# Changing a nanobody against ribosomal protein bS20, trial by trial

The target is small ribosomal subunit protein bS20 from an Omnitrophica bacterium.

Target sequence: MPIKKSALKRMRSDKVRHQSNLSIKNDIKTRVKNLKGLILEKKADQARSALRDVISRLNKAAQKRVMHKNKASRTISRLTKAVSKSGTA

Starting nanobody, numbered sequentially along the chain: QVQLVESGGGLVQAGGSLRLSCAASGSISMIIDMGWYRQAPGKQRELVAAINLFSYADYADSVKGRFTISRDNAKNTVYLQMNSLKPGDTAVYYCNLDDISSVDFEDYWGQGTQVTVSS

This is the structural model for those sequences.
Amino acid sequence: MPIKKSALKRMRSDKVRHQSNLSIKNDIKTRVKNLKGLILEKKADQARSALRDVISRLNKAAQKRVMHKNKASRTISRLTKAVSKSGTA
Amino acid sequence: QVQLVESGGGLVQAGGSLRLSCAASGSISMIIDMGWYRQAPGKQRELVAAINLFSYADYADSVKGRFTISRDNAKNTVYLQMNSLKPGDTAVYYCNLDDISSVDFEDYWGQGTQVTVSS
Repeated sequence: MPIKKSALKRMRSDKVRHQSNLSIKNDIKTRVKNLKGLILEKKADQARSALRDVISRLNKAAQKRVMHKNKASRTISRLTKAVSKSGTA
Repeated sequence: QVQLVESGGGLVQAGGSLRLSCAASGSISMIIDMGWYRQAPGKQRELVAAINLFSYADYADSVKGRFTISRDNAKNTVYLQMNSLKPGDTAVYYCNLDDISSVDFEDYWGQGTQVTVSS
């Protein structure tokens, strides 16, 4: 199929953006798994630090429109609540 | 994609019991929260019960002591045991799943199951 030069450029740009979005989402997933592990191991200080990092990544994902702002906000609220309910000093 | 299949709704007399089930299938990665919301005609959808990734349950005040949420992690299924049902519990009950891998979308929602409590 012949593709115009401008269409090829758009196709490559779309692919790069898709791969970047997937990388961002996978990074967040990995960090949430780590947070869950820290809470289960009762490492409260590390869990709070990991939570702050996850929140930063979720906000960045929303800013870059990788994730809808409402979804990011709800996930942050739910993760914060989960850490708070499981946390002891 | 994730699909939520709800079951267990129906018609019951006041004081009776029902058990709702919601099975999640598809590309599930990390469930943050699962739960049940309900919406009666002319009212806003409200939280009934939720269970987080650590199995801690949270309940609306109006159902505490009567409803129990539980989950089966192996089956990605959440249950709502509803006892001592009242006519005010009449609503469409929606299953909700917040999974970290959901892409550009709100949470996953079931189609809803009708619960009708006659006096």

All structures and binding effects described here were computed, and none was measured.

## Trial 1: D98G

The binder's D98, in CDR3, formed salt bridges with target K71 and R78 and lay against R78. Replacing it with glycine was predicted to diminish binding sharply, and no reliable pose emerged. Glycine has no side chain, so the likely cause was the loss of a carboxylate that paired with these positive charges.

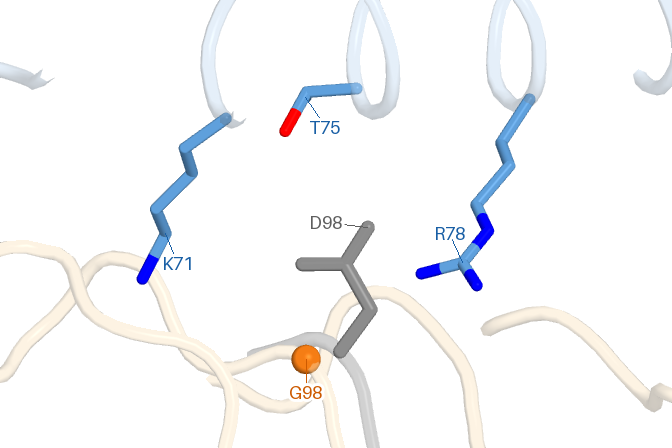
D98G near target K71, T75 and R78, with the old side chain in gray, the new one in orange and target residues in blue. Here and below, any dashes link polar atoms that lie close in one sampled model; the discussion ignores those that don't recur across predictions.

## Trial 2: N96D and D104Q

In CDR3, N96 hydrogen-bonded to target R78, while D104 only grazed target H68. The predicted effect was strongly negative, leaving the binder's placement uncertain. An extra acid near R78 might look attractive, but it could have repelled the binder's D33 and D98, which already engaged that arginine. Neither change was isolated.

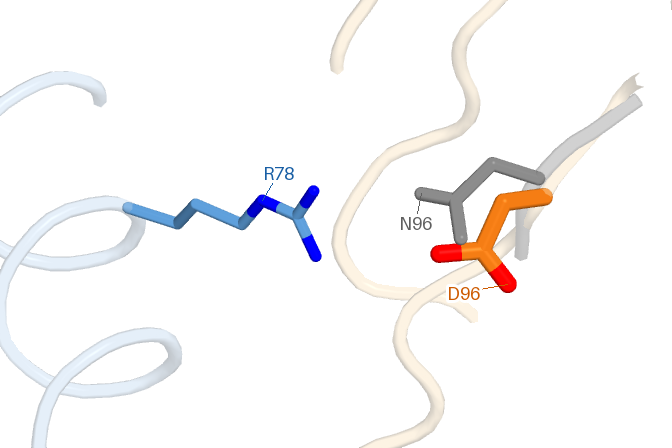
N96D beside target R78, with the variant overlaid on the earlier design's pose.

## Trial 3: D104G

This time the binder's D104, with its faint contact to target H68, changed alone. Predicted binding improved, making this the best design so far.

G104 only brushed target H68 and K71, but neighboring V103 gained a backbone-to-backbone hydrogen bond with H68. In CDR2, F54 reached target V83, while Y56 lost its packing on target K85. Shedding the aspartate may have let the loop settle more comfortably.

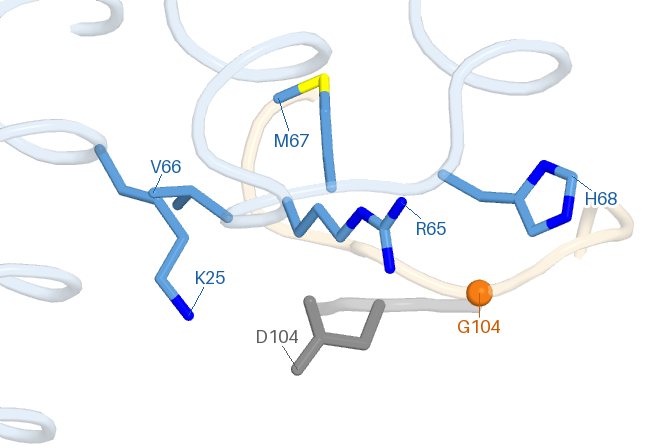
D104G with target K25, R65, V66, M67 and H68.

## Trial 4: D33E and L53V

D33 in CDR1 packed and formed a salt bridge with target R78, and L53 in CDR2 rested on target L79. The pair was expected to enhance affinity, and both changes joined G104 in the best design so far.

E33 kept the R78 interactions, while the smaller V53 only skimmed target V32, K36 and L79. The binder's I32 gained packing on target T75 and F54 on target L35, although V103 lost its backbone bond to H68. A longer acid and a smaller hydrophobe may together have seated the neighboring side chains better.

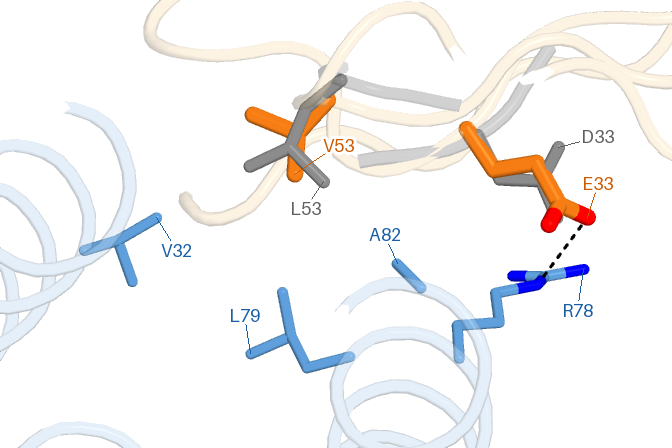
L53V and D33E with target V32, R78, L79 and A82.

## Trial 5: S29E and F54L

S29 in CDR1 hydrogen-bonded to target K29, and F54 in CDR2 covered target L35, K36, I39, A82 and V83. These changes were predicted to destabilize the complex and were dropped.

E29 formed salt bridges with target K25 and K29, but L54 no longer reached L35 or V83. Other contacts were reshuffled, including lost backbone hydrogen bonds to target K71 and R74. Leucine may have filled the hydrophobic patch less well than the broad phenyl ring.

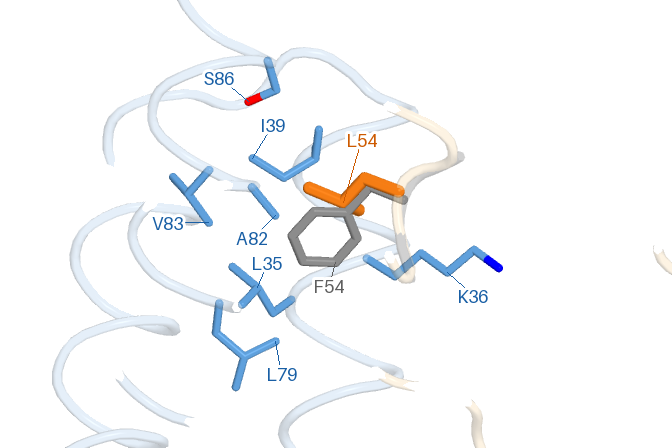
F54L among target L35, K36, I39, L79, A82, V83 and S86.

## Trial 6: F54L and S102R

The binder's F54, on that same patch, changed along with CDR3's S102, which hydrogen-bonded to target K71. Predicted binding was reduced, so neither change was kept.

The pose shifted. L54 stayed on the patch, trading V83 for L79, while R102 lost the K71 bond and merely grazed target L22, K25 and N26. Despite some new CDR2 contacts, the binder's I32 came off target T75, R78 and L79, a plausible source of the penalty.

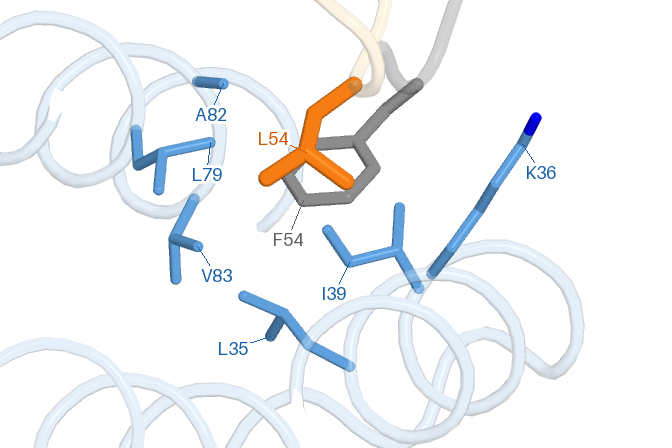
F54L with target L35, K36, I39, L79, A82 and V83.

## Trial 7: S29E and S102R

Here the binder's serines, hydrogen-bonded to target K29 and K71 respectively, changed together while F54 stayed. Predicted binding was essentially unchanged, and the best design so far stood.

E29 made a salt bridge with K29, while R102 kept only a faint contact with K71, so a gain and a loss may have canceled. The result pointed to F54L as the likely liability in trials 5 and 6, though it was never tested alone.

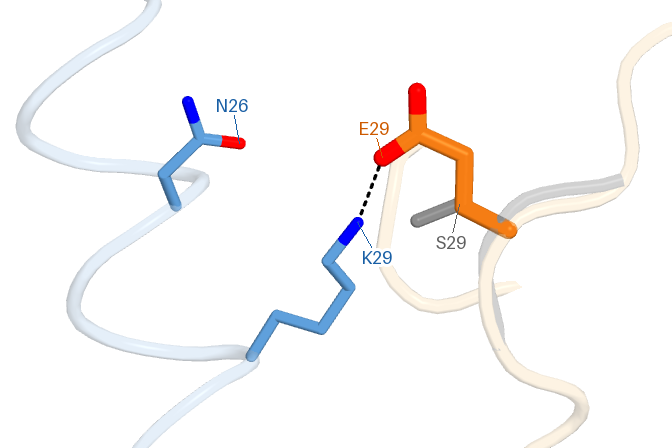
S29E near target N26 and K29.

## Trial 8: D98N and E106V

In CDR3, D98 paired with target K71 and R78, whereas E106 scarcely touched target R74. The changes were expected to reduce affinity greatly, and the complex could not be modeled with confidence. Asparagine keeps aspartate's size but not its charge. Together with trial 1, this suggested that the charge mattered, although E106V also removed an acid facing a basic target.

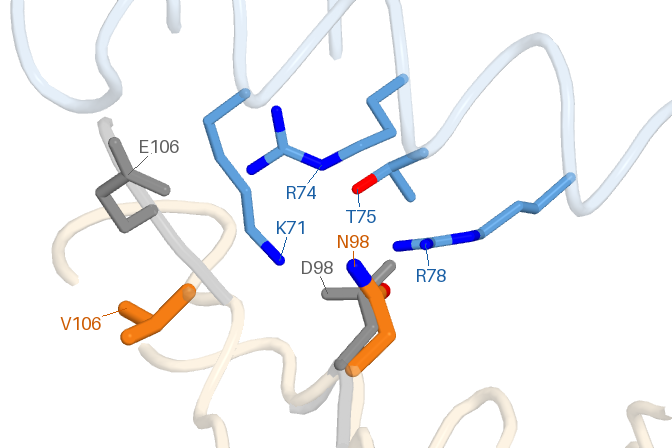
D98N and E106V, overlaid on the earlier design's pose, with target K71, R74, T75 and R78.

## Trial 9: G104Q and F105Y

In CDR3, G104 lightly touched target H68 and K71, while F105 packed on H68 and hydrogen-bonded through its backbone to target R74. The predicted effect was positive, and both changes entered the best design so far.

Y105 kept those contacts and added packing on target N70, while Q104 stayed peripheral. The binder's V103 gained packing on target V66 and M67, and D98 a hydrogen bond to target T75. Tyrosine's polar tip may suit this edge of the site, though the credit belongs to the pair. Q104's acceptability here also cast suspicion on N96D in trial 2.

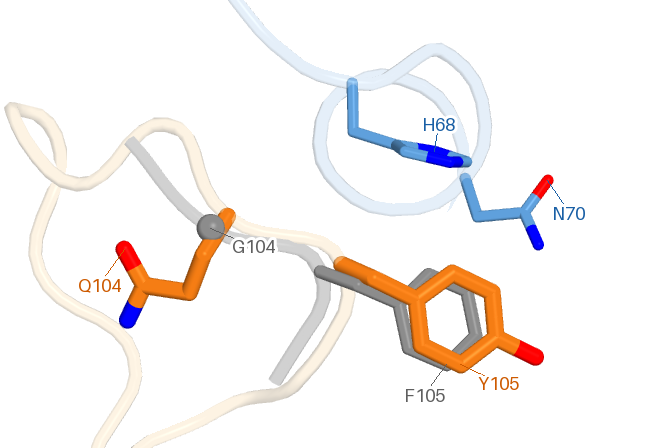
F105Y and G104Q with target H68 and N70.

## Trial 10: D58Y and D98N

D58, by CDR2, formed salt bridges with target K81 and K85, while D98 engaged target K71, T75 and R78. Predicted binding fell steeply, with no trustworthy pose. Both changes removed acids from basic patches, which probably explained the result, but the share due to D58Y remained unknown.

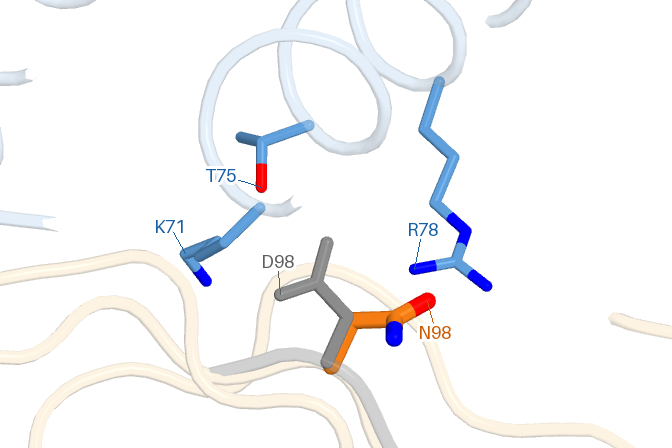
D98N near target K71, T75 and R78, with the variant superposed on the earlier design's pose.

## Trial 11: D98Q and Y105W

The binder's D98 held target K71, T75 and R78, and Y105 lay against target H68 and N70. This combination was predicted to destabilize the complex severely, and no dependable binding mode was found. Glutamine can hydrogen-bond but cannot form salt bridges, so losing the charge again seemed a sufficient explanation. That left tryptophan's own effect unresolved.

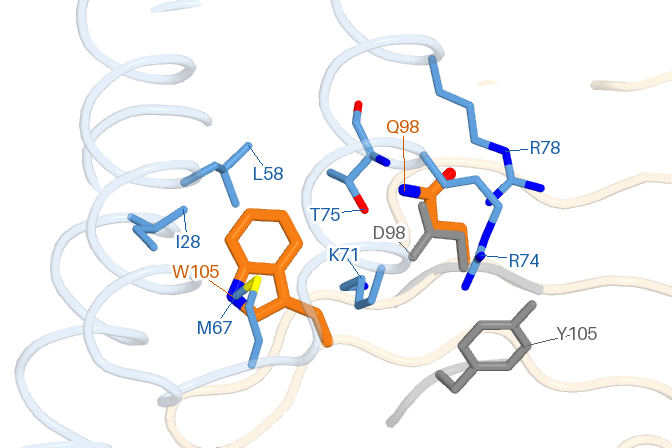
Y105W and D98Q, laid onto the earlier design's pose, with target residues including M67, K71, R74, T75 and R78.

## Trial 12: A57L and S101Y

Both were marginal contacts: CDR2's A57 with target K85, and CDR3's S101 with target K25. The changes were predicted to diminish binding and were not kept.

L57 remained marginal, while Y101 packed on target K25 and K29 and hydrogen-bonded to their backbone. However, the binder's I100 lost target K29, D98 lost T75 and Y105 lost N70. The bulky ring may have won its contacts by displacing the rest of CDR3.

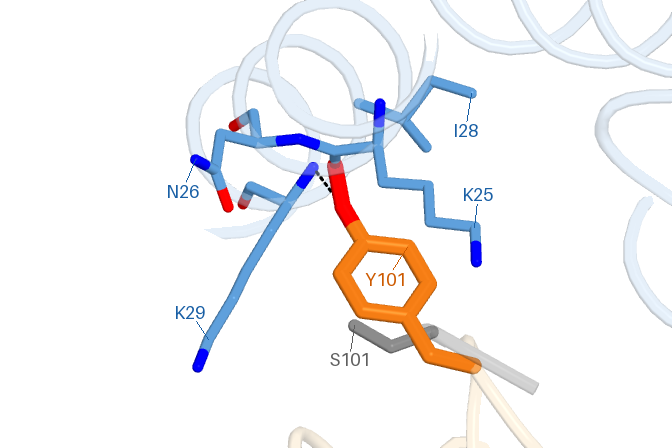
S101Y with target K25, N26, I28 and K29.

## Trial 13: I100D and S101H

In CDR3, I100 packed on target I28 and K29, next to S101, which just reached target K25. The predicted effect was heavily negative, and the pose became unreliable. Aspartate probably put a charge where a hydrophobic side chain was needed against I28, though histidine may also have contributed.

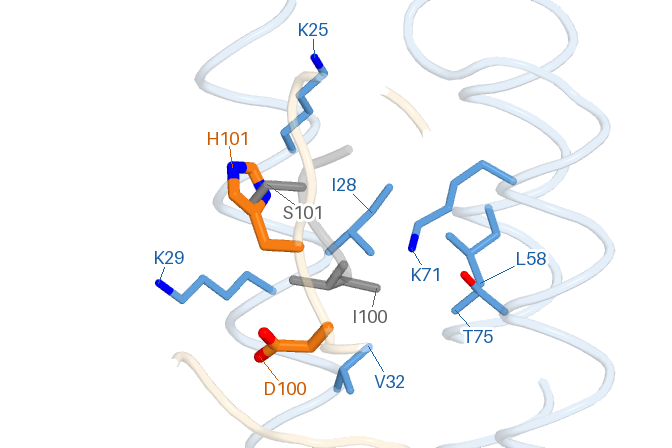
I100D and S101H with target residues including K25, I28, K29 and V32.

## Trial 14: Y56N

Y56 in CDR2 rested against target S86. With asparagine there, predicted binding stayed about the same, and tyrosine was retained. N56 hydrogen-bonded to S86, so a polar contact apparently compensated for the ring's packing.

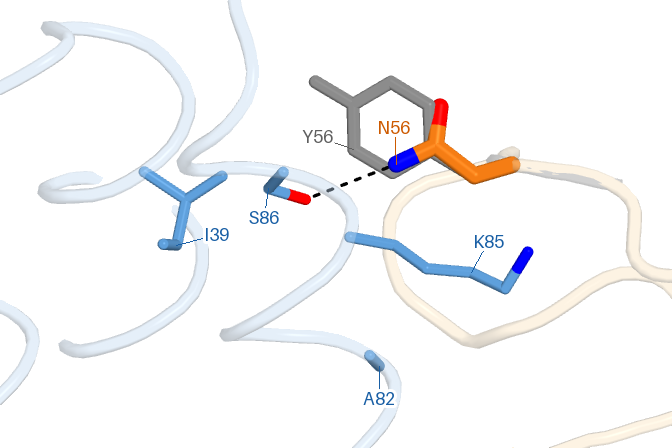
Y56N near target I39, A82, K85 and S86.

## Trial 15: I32H and S102E

CDR1's I32 packed on target T75, R78 and L79, and CDR3's S102 hydrogen-bonded to target K71. A large reduction in affinity was expected, with no credible pose. Polar histidine may have fitted poorly against L79, and glutamate may have disturbed the loop near K71, but their effects could not be separated.

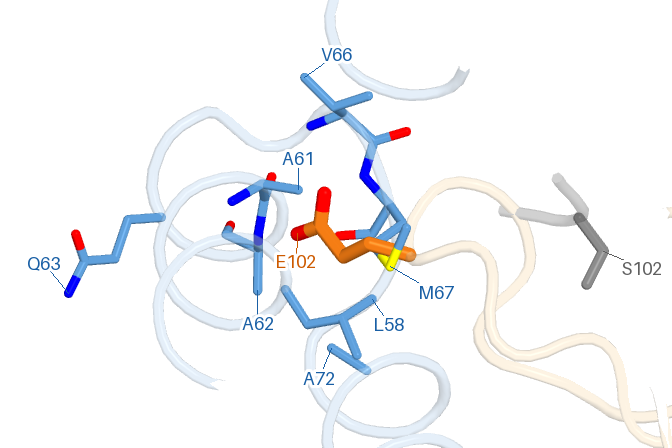
S102E, overlaid on the earlier design's pose, with target residues including L58, V66, M67 and A72.

## Trial 16: S102W and Q104D

The binder's S102 hydrogen-bonded to target K71, while Q104 brushed target H68, K71 and R74. Predicted binding was reduced, and both changes were discarded.

W102 traded the hydrogen bond for packing on target K25, I28 and M67. D104 only grazed K71, and the binder's Y105 lost target N70. Restoring the aspartate removed in trial 3 may have hurt, as may tryptophan's bulk.

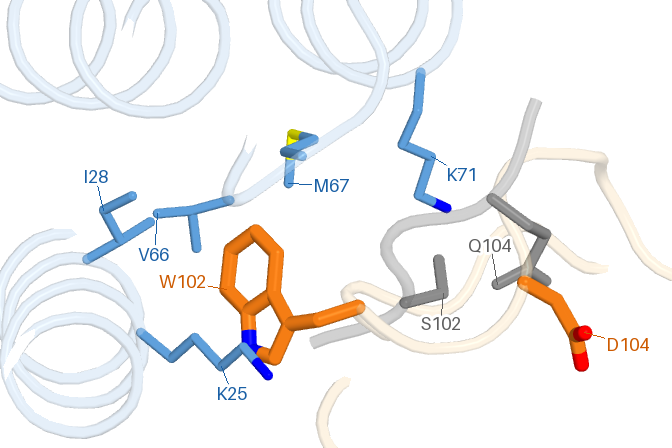
S102W and Q104D with target K25, I28, V66, M67 and K71.

## The best design and what the target wants

The overall best came from trial 9. It carried D33E, L53V, D104Q and F105Y relative to the start, with much better predicted binding and a confidently modeled interface.

Final sequence: QVQLVESGGGLVQAGGSLRLSCAASGSISMIIEMGWYRQAPGKQRELVAAINVFSYADYADSVKGRFTISRDNAKNTVYLQMNSLKPGDTAVYYCNLDDISSVQYEDYWGQGTQVTVSS

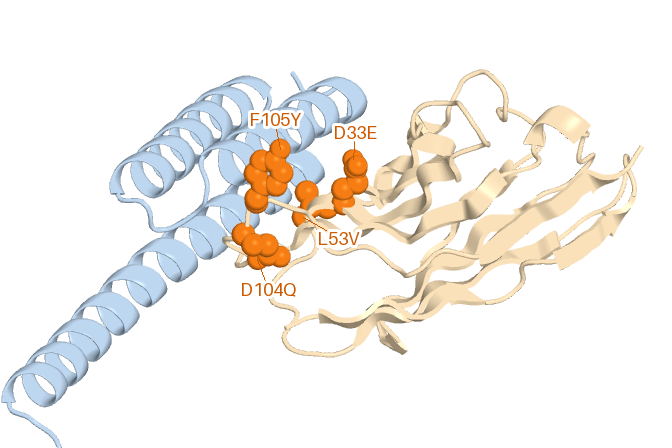
The final complex, with the target in pale blue, the binder in pale orange and side chains that differ from the start as orange spheres.

The predictions favor acids placed precisely against this basic target. Binder D98, facing target K71 and R78, had the strongest support, since every variant lacking it lost a reliable pose. In the final model, binder E33 also paired with target R78, D107 with R74 and R78, and D58 with K81 and K85.

They also favor keeping the binder's hydrophobic contacts: F54 on the target patch around L35, I39 and V83, I32 on L79, I100 on I28, and V103 on V66 and M67. Tyrosine suited binder position 105, beside target H68 and N70, along with valine at 53 and a small hydrogen-bonding serine at 102. Position 56 accepted tyrosine or asparagine.

The predictions argue against neutralizing binder position 98 and, less firmly because the changes were paired, against shrinking F54, making 32 or 100 polar, or putting large aromatics at 101 or 102. Extra negative charge was no general remedy: they favor glycine or glutamine over aspartate at 104, and variants adding an acid at 96, 100 or 102 all fared much worse.